Side-chain replacements in a minibinder against a YdhG-like protein

A surface that mixes tyrosines, basic residues and glycine-containing loops poses an awkward chemical problem. A binder has to cover the aromatic rings while leaving charges and exposed backbone either paired or in water. Such a site, on a YdhG-like domain-containing protein from Ornithinimicrobiaceae, was the target of a 67-residue minibinder. The structures and binding effects described here, however plausible, were computed and not measured.

Target sequence: MAQGEAVTAYLDSLPPTARERVELIRARVHATAPGLGEKISYGILTFTLDGRTVCYTAGYARHVAVYPLPDVSGDPDLAERMAPYVSGRGTLKFPHGAALPLDLVGDVAAAHLARLRGAGTA

Starting binder: SAEEDSRRIAEAIPFMFEEVPLREGRFSPEARRAYSRLEDELVAFLYNPGLSRPLLEAFDRLLAAIN

Predicted complex (target, then binder):
Amino acid sequence: MAQGEAVTAYLDSLPPTARERVELIRARVHATAPGLGEKISYGILTFTLDGRTVCYTAGYARHVAVYPLPDVSGDPDLAERMAPYVSGRGTLKFPHGAALPLDLVGDVAAAHLARLRGAGTA
Amino acid sequence: SAEEDSRRIAEAIPFMFEEVPLREGRFSPEARRAYSRLEDELVAFLYNPGLSRPLLEAFDRLLAAIN
Repeated sequence: MAQGEAVTAYLDSLPPTARERVELIRARVHATAPGLGEKISYGILTFTLDGRTVCYTAGYARHVAVYPLPDVSGDPDLAERMAPYVSGRGTLKFPHGAALPLDLVGDVAAAHLARLRGAGTA
Repeated sequence: SAEEDSRRIAEAIPFMFEEVPLREGRFSPEARRAYSRLEDELVAFLYNPGLSRPLLEAFDRLLAAIN
């Protein structure tokens, strides 16, 4: 209830291009698995599963971001696909001037979900 | 307070992702080390949110280093 209002207020605060792109990421993340929730944490859009944080996204003037990087130690294909978008040590950065790679976004969300289901395969 | 800490984290995150890219070419070695520490603390915090103090201390150190 208050979570839905906070998410709407966050989206309303974004520049139009950032809002559009955050909404595309939002839709793609929800398509990855049933039962994902949302909230605003630390001023950014937060995706949850059963109260646990899956990942975050945020929109900015010149890009949108997904945080944090997923563990890809067992997935060199995903690591290679992420590499052009890695910014610093913990962020995927998607400039507004380039196409938004939504299939990659979905695979990143899936990697975070795999982390939450148990430290990989332990 | 927890509310104030959350607000300060909400300041830190946009600063890292909008302001730092505009300024990091001019960072001193001290500022670059402070930012590297801040990146590590943000990753740790977002993976397992808990006490905000290490993240906020790292943010304050960056701000002090770049004035």

The binder met the target with two helices. The first lay against target Y42, I44, Y60 and Y67, while the second shared Y42 and Y67 and reached the loops around P68 and R89. Each mutant was made from the best design so far, called the baseline, and compared with it.

The first mutant, I13F, replaced a first-helix isoleucine that rested against target I44. For this variant, predicted binding deteriorated, and I13 stayed. No reliable bound arrangement emerged, so there were no new contacts to read. A rigid ring may have fitted poorly where a smaller aliphatic side chain had been.

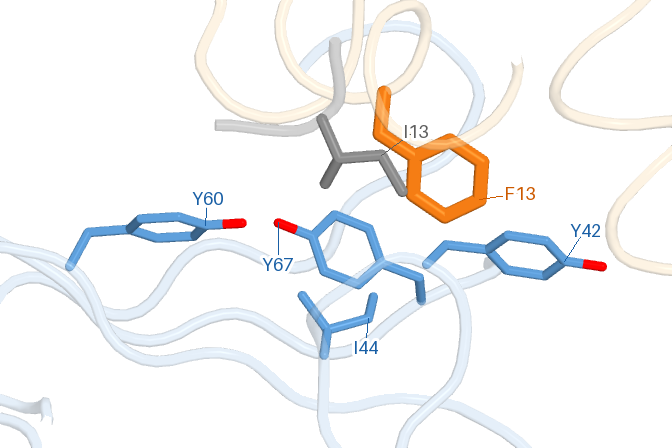
Binder replacement I13F with target Y42, I44, Y60 and Y67, showing the old side chain in gray, the new one in orange and target residues in blue. The close-ups each come from a single predicted structure, whose polar contacts are dashed; only those that persist from model to model count as bonds in the text.

L46K changed a second-helix leucine that lay against target Y56 and Y67. According to the prediction, it made the binder far worse at holding the target, and it was discarded. The binder could not be placed with confidence. Lysine probably brought a charge into an aromatic patch where shedding water would be costly.

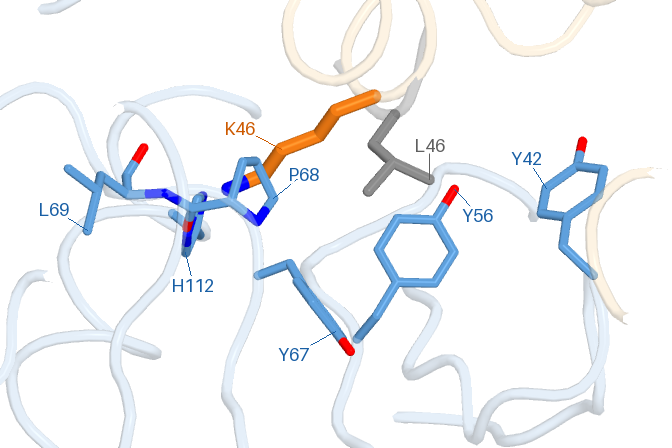
L46K, overlaid on the baseline pose, with target Y42, Y56, Y67, P68, L69 and H112.

F17D put a short acid in place of a first-helix phenylalanine that touched target Y60, Y67 and T91. With this replacement the modelled interaction was reinforced, and the mutant became the baseline. D17 hydrogen-bonded to target H63, Y67 and T91, and through its backbone to K93. Binder I13 and M16 gained contact with target Y67, and M16 also with G90, although binder E18 let go of Y60 and A61. The likely lesson was that this partly polar patch suited a small, polar residue better than a large, greasy one.

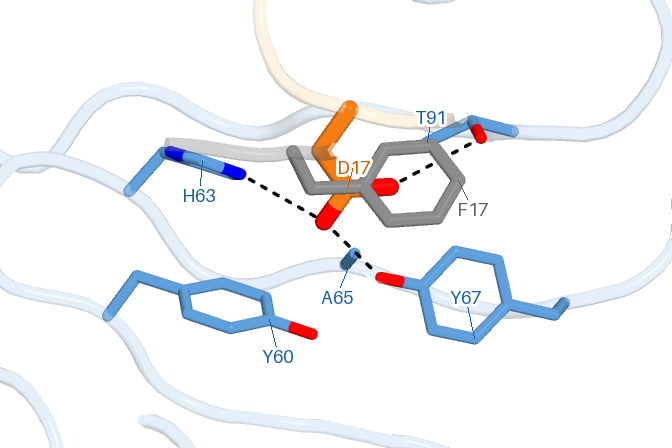
F17D with target Y60, H63, A65, Y67 and T91.

I9W enlarged a first-helix residue that sat on target Y42. Benchmarked against the baseline, the variant ranked far lower for predicted binding and was dropped. It gave no dependable pose. The bulky indole may have been hard to accommodate beside Y42, at least with the neighbouring binder side chains unchanged.

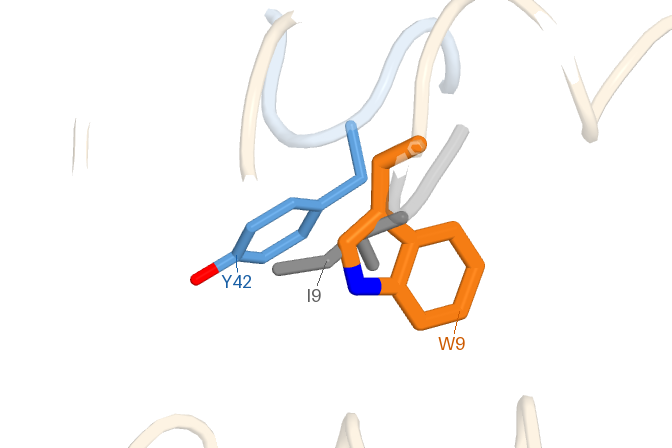
I9W with target Y42.

F45I/L46I altered adjacent second-helix residues, of which F45 touched target Y42 and L46 touched target Y56 and Y67. The predicted direction for binding was sharply downward, so neither replacement was kept. The position of the binder was left uncertain. Both new side chains were hydrophobic, which suggested that shape mattered too: isoleucine branches close to the backbone and packs differently in a helix. The two effects could not be separated.

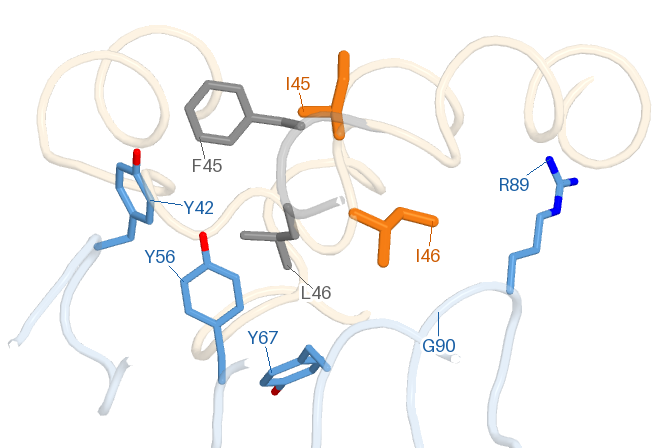
F45I/L46I, overlaid on the baseline pose, with target Y42, Y56, Y67, R89 and G90.

D40T/L46R replaced the second-helix aspartate that formed a salt bridge with target R89, along with the leucine on target Y56 and Y67. The complex was predicted to bind far less tightly than the baseline, which was retained. No trustworthy pose was found. A charge at position 46 was the natural suspect, given L46K, but removing the aspartate could have contributed.

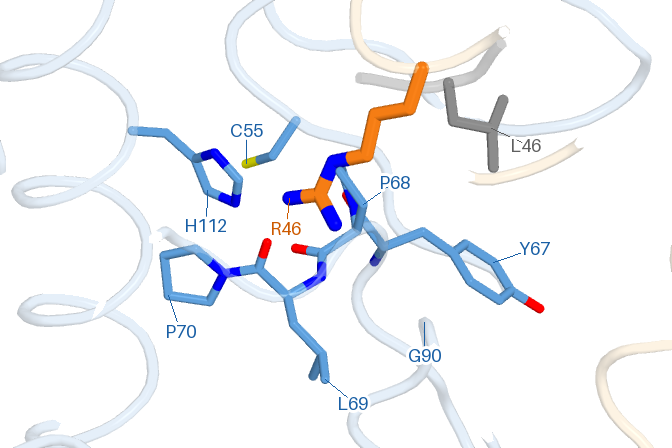
L46R, overlaid on the baseline pose, with target C55, Y67, P68, L69, P70, G90 and H112.

D17G/D40R removed the side chain bonded to target H63, Y67 and T91, and reversed the charge paired with target R89. For this variant, predicted binding improved, and both replacements were carried forward. G17 made a backbone hydrogen bond to target S87, and R40 lay against R89 despite their like charges. Binder Y47 gained contact with target H112, while binder S36 lost a backbone hydrogen bond to R89. Arginines can stack, and glycine may have allowed a closer approach, but the contacts did not readily explain the gain, and neither replacement could claim it alone.

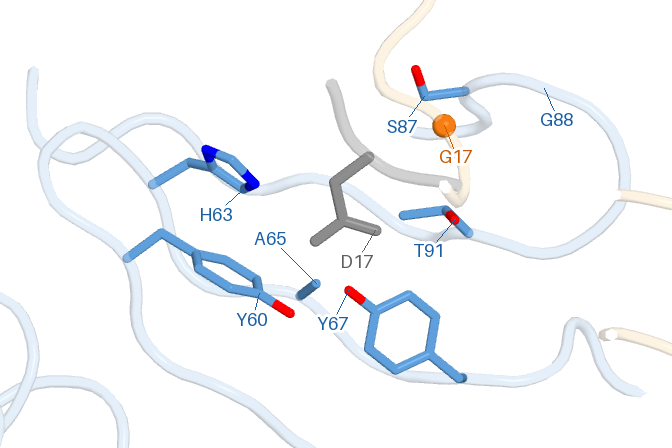
D17G with target Y60, H63, A65, Y67, S87, G88 and T91.

G17S/S36Q changed the glycine bonded to target S87 and a second-helix serine that still had a hydrogen bond to target R89. According to the prediction, the pair made the binder worse at holding the target, and the baseline stood. S17 touched target Y67 and T91 and hydrogen-bonded to Y67 and, by its backbone, H63. Binder E18 returned to target Y60, but Q36 found no lasting partner. Losing the bonds to S87 and R89 may have outweighed these additions.

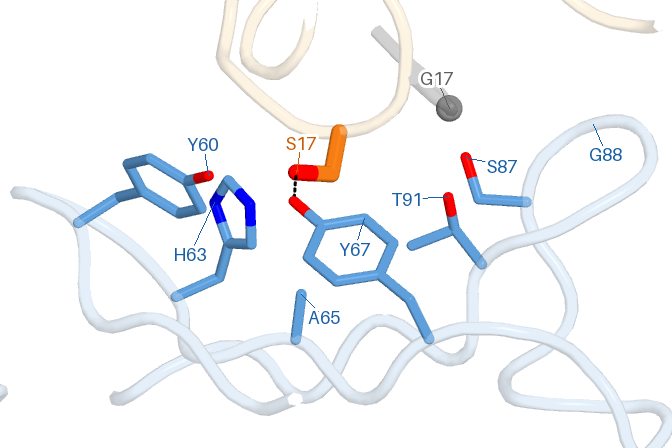
G17S with target Y60, H63, A65, Y67, S87, G88 and T91.

L46F placed an aromatic ring where leucine met target Y56 and Y67. The computed interaction was essentially undisturbed, and leucine stayed. F46 kept both tyrosines and reached target P68. Elsewhere, binder S6 settled on target Y42 and binder Y47 left H112. Position 46 apparently had room for a larger nonpolar group without profiting from it.

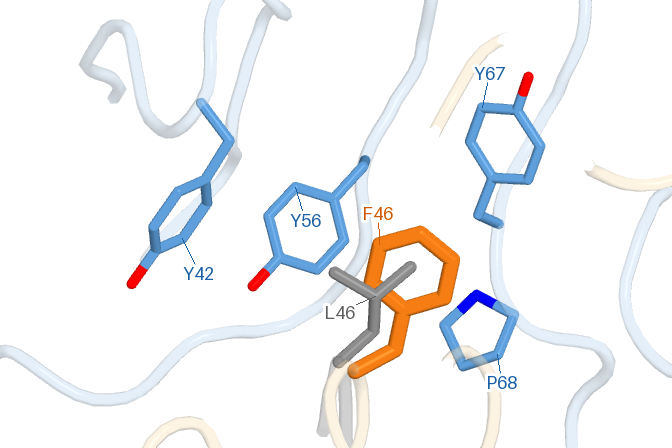
L46F with target Y42, Y56, Y67 and P68.

E19D shortened a first-helix acid that had no persistent contact with the target. Set against the baseline, it ranked about equally for predicted binding and was not adopted. D19 was similarly unengaged, so a replacement that preserved the charge presumably had little to disturb.

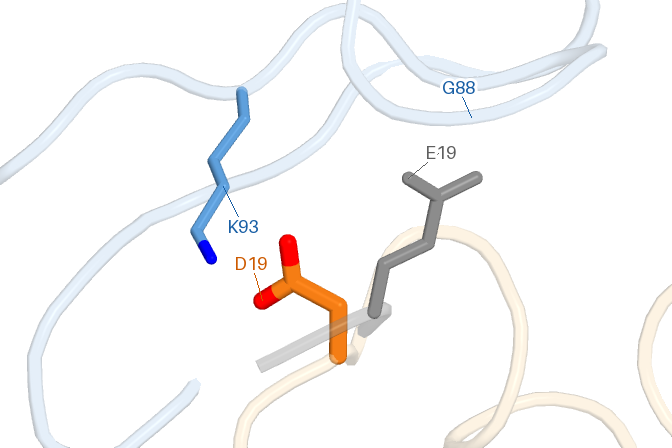
E19D with target G88 and K93.

S6E/P14R/L22K introduced three charges along the first helix. S6 had only grazed target Y42, P14 had rested on target Y60, and L22 had lacked a regular partner. The predicted direction for binding was upward, and all three entered the baseline. The binder shifted, with E6 lying against Y42, R14 brushing Y60 and K22 just reaching target R62. Binder E18 took up Y60 and the backbone of target A61, and the backbone of binder P21 hydrogen-bonded to R62. Meanwhile binder I13 and M16 left target Y67, and M16 also left G90. The benefit may have come from reseating the helix against the target's Y60 to R62 loop, though no single replacement could be credited.

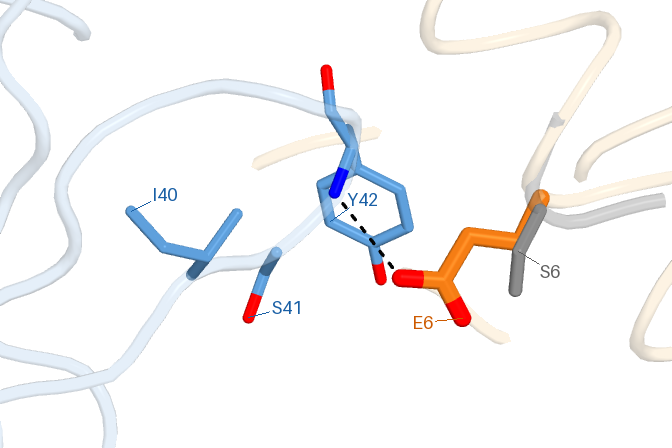
S6E with target I40, S41 and Y42.

I13M/G17L/Y47V involved both helices. I13 touched target Y42 and I44, G17 skimmed target Y60 and H63, and Y47 lay against target P68 and R115 while hydrogen-bonding to the backbone of L69. The complex was expected to bind far less tightly than the baseline, and the mutant was set aside. M13 contacted target I44 and Y67, and L17 reached Y60, H63 and K93, but V47 scarcely met P68. Binder A10, P21 and L42 also lost contacts. Valine has neither the reach nor the hydroxyl of tyrosine, a plausible cause, although renewed bulk at position 17 may also have hurt.

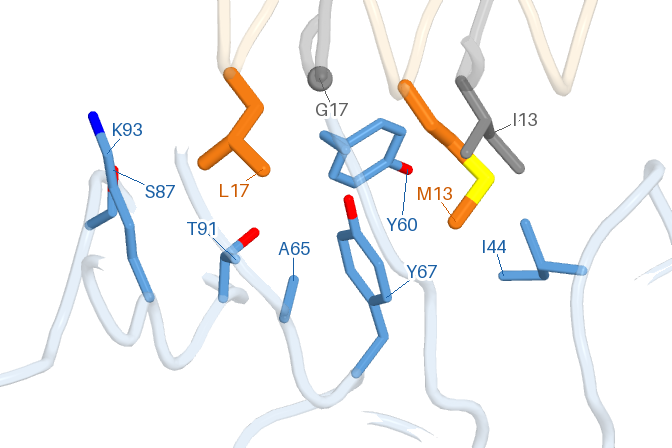
I13M/G17L with target I44, Y60, A65, Y67, S87, T91 and K93.

I13L/R14W/E18L made the first helix more hydrophobic. I13 had touched target Y42 and I44, R14 had brushed Y60, and E18 had lain on Y60 while bonding to the A61 backbone. For this variant, predicted binding deteriorated greatly, and nothing was kept. L13 preserved the old contacts and added target Y67, which binder L42 lost, and W14 found no stable partner. L18 still met Y60, but its side chain could not hydrogen-bond to A61. That loss offered one explanation, which this triple mutant could not isolate.

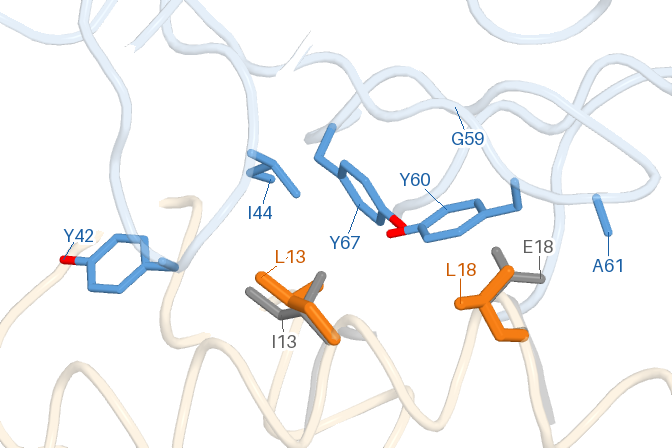
I13L/E18L with target Y42, I44, G59, Y60, A61 and Y67.

I9M/K22M/F45N replaced two residues that pressed on target Y42, I9 and F45, and the lysine at the edge of target R62. According to the prediction, the binder became far worse at holding the target, so the baseline remained. M9 still met Y42, but N45 hardly did, and M22 had no consistent contact. Binder P21, L42 and V43 lost their respective holds on target R62, Y67 and G90. Exchanging the ring at position 45 for a small amide may have loosened the second helix, though the other replacements could have shared the blame.

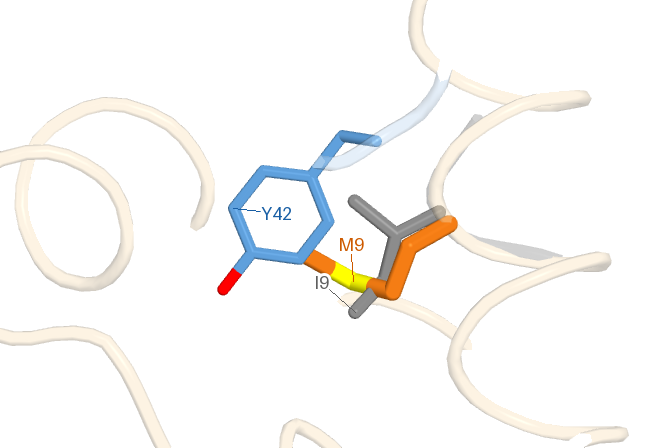
I9M with target Y42.

E6D/E18D shortened two first-helix acids, the former on target Y42 and the latter on target Y60 and the A61 backbone. The modelled interaction was largely undisturbed, and the glutamates stayed. Both aspartates reproduced those contacts, although binder I13 slipped off Y42. Side-chain length seemed to matter little here while the acid groups remained.

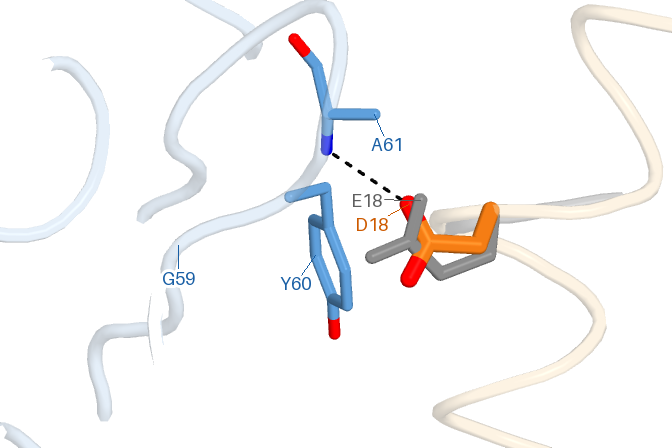
E18D with target G59, Y60 and A61.

I9W/R40D/F45M changed the isoleucine and phenylalanine on target Y42 and the arginine alongside target R89. Benchmarked against the baseline, it ranked lower for predicted binding and was not retained. W9 and M45 both contacted Y42, so tryptophan could be accommodated in this setting, and D40 restored the salt bridge to R89. The backbone of binder G50 bonded to Y42, but binder P21 and V43 lost target R62 and G90. A poorer fit around Y42 may have been responsible, and the salt bridge was no guarantee of a better result.

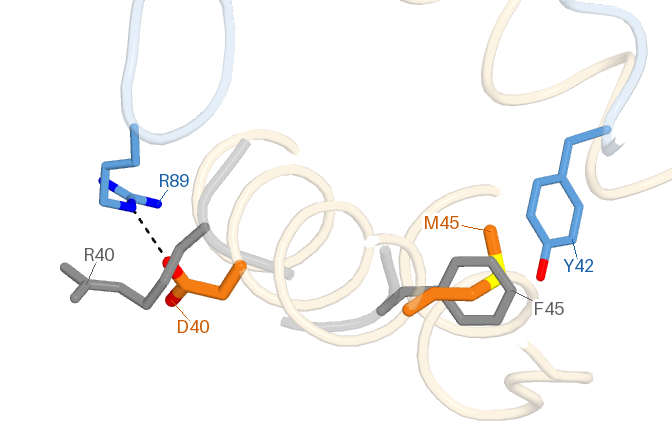
R40D/F45M with target Y42 and R89.

The best design overall was therefore S6E/P14R/F17G/L22K/D40R relative to the start. It ranked far above the starting binder for predicted binding, and its interface was modelled with confidence.

Final binder: SAEEDERRIAEAIRFMGEEVPKREGRFSPEARRAYSRLERELVAFLYNPGLSRPLLEAFDRLLAAIN

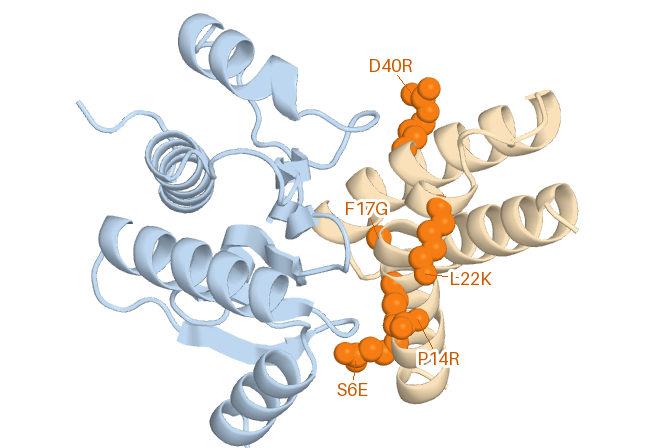
The whole final complex, with the target in pale blue, the binder in pale orange and side chains that differ from the start as orange spheres.

Taken together, the predictions favored nonpolar cover for the target's tyrosines, with binder I9, A10, I13 and F45 around target Y42, binder L42 on Y67, and binder L46 among Y42, Y56 and Y67. Position 46 accepted leucine or phenylalanine, whereas mutants with a positive charge there fared badly. Larger aromatics at positions 9 and 13 were disfavored, as was every combination that removed F45 or Y47.

Around that core, the predictions favored hydrogen bonds to the target's loops: binder Y47 to the L69 backbone, an acid of either length at position 18 to the A61 backbone, E39 to the G88 backbone, and the P21 backbone to target R62. They preferred aspartate to phenylalanine at binder position 17, and preferred glycine there still more when it came with arginine at position 40. They gave no support to putting hydrophobic bulk at position 17 or to insisting on a salt bridge with target R89.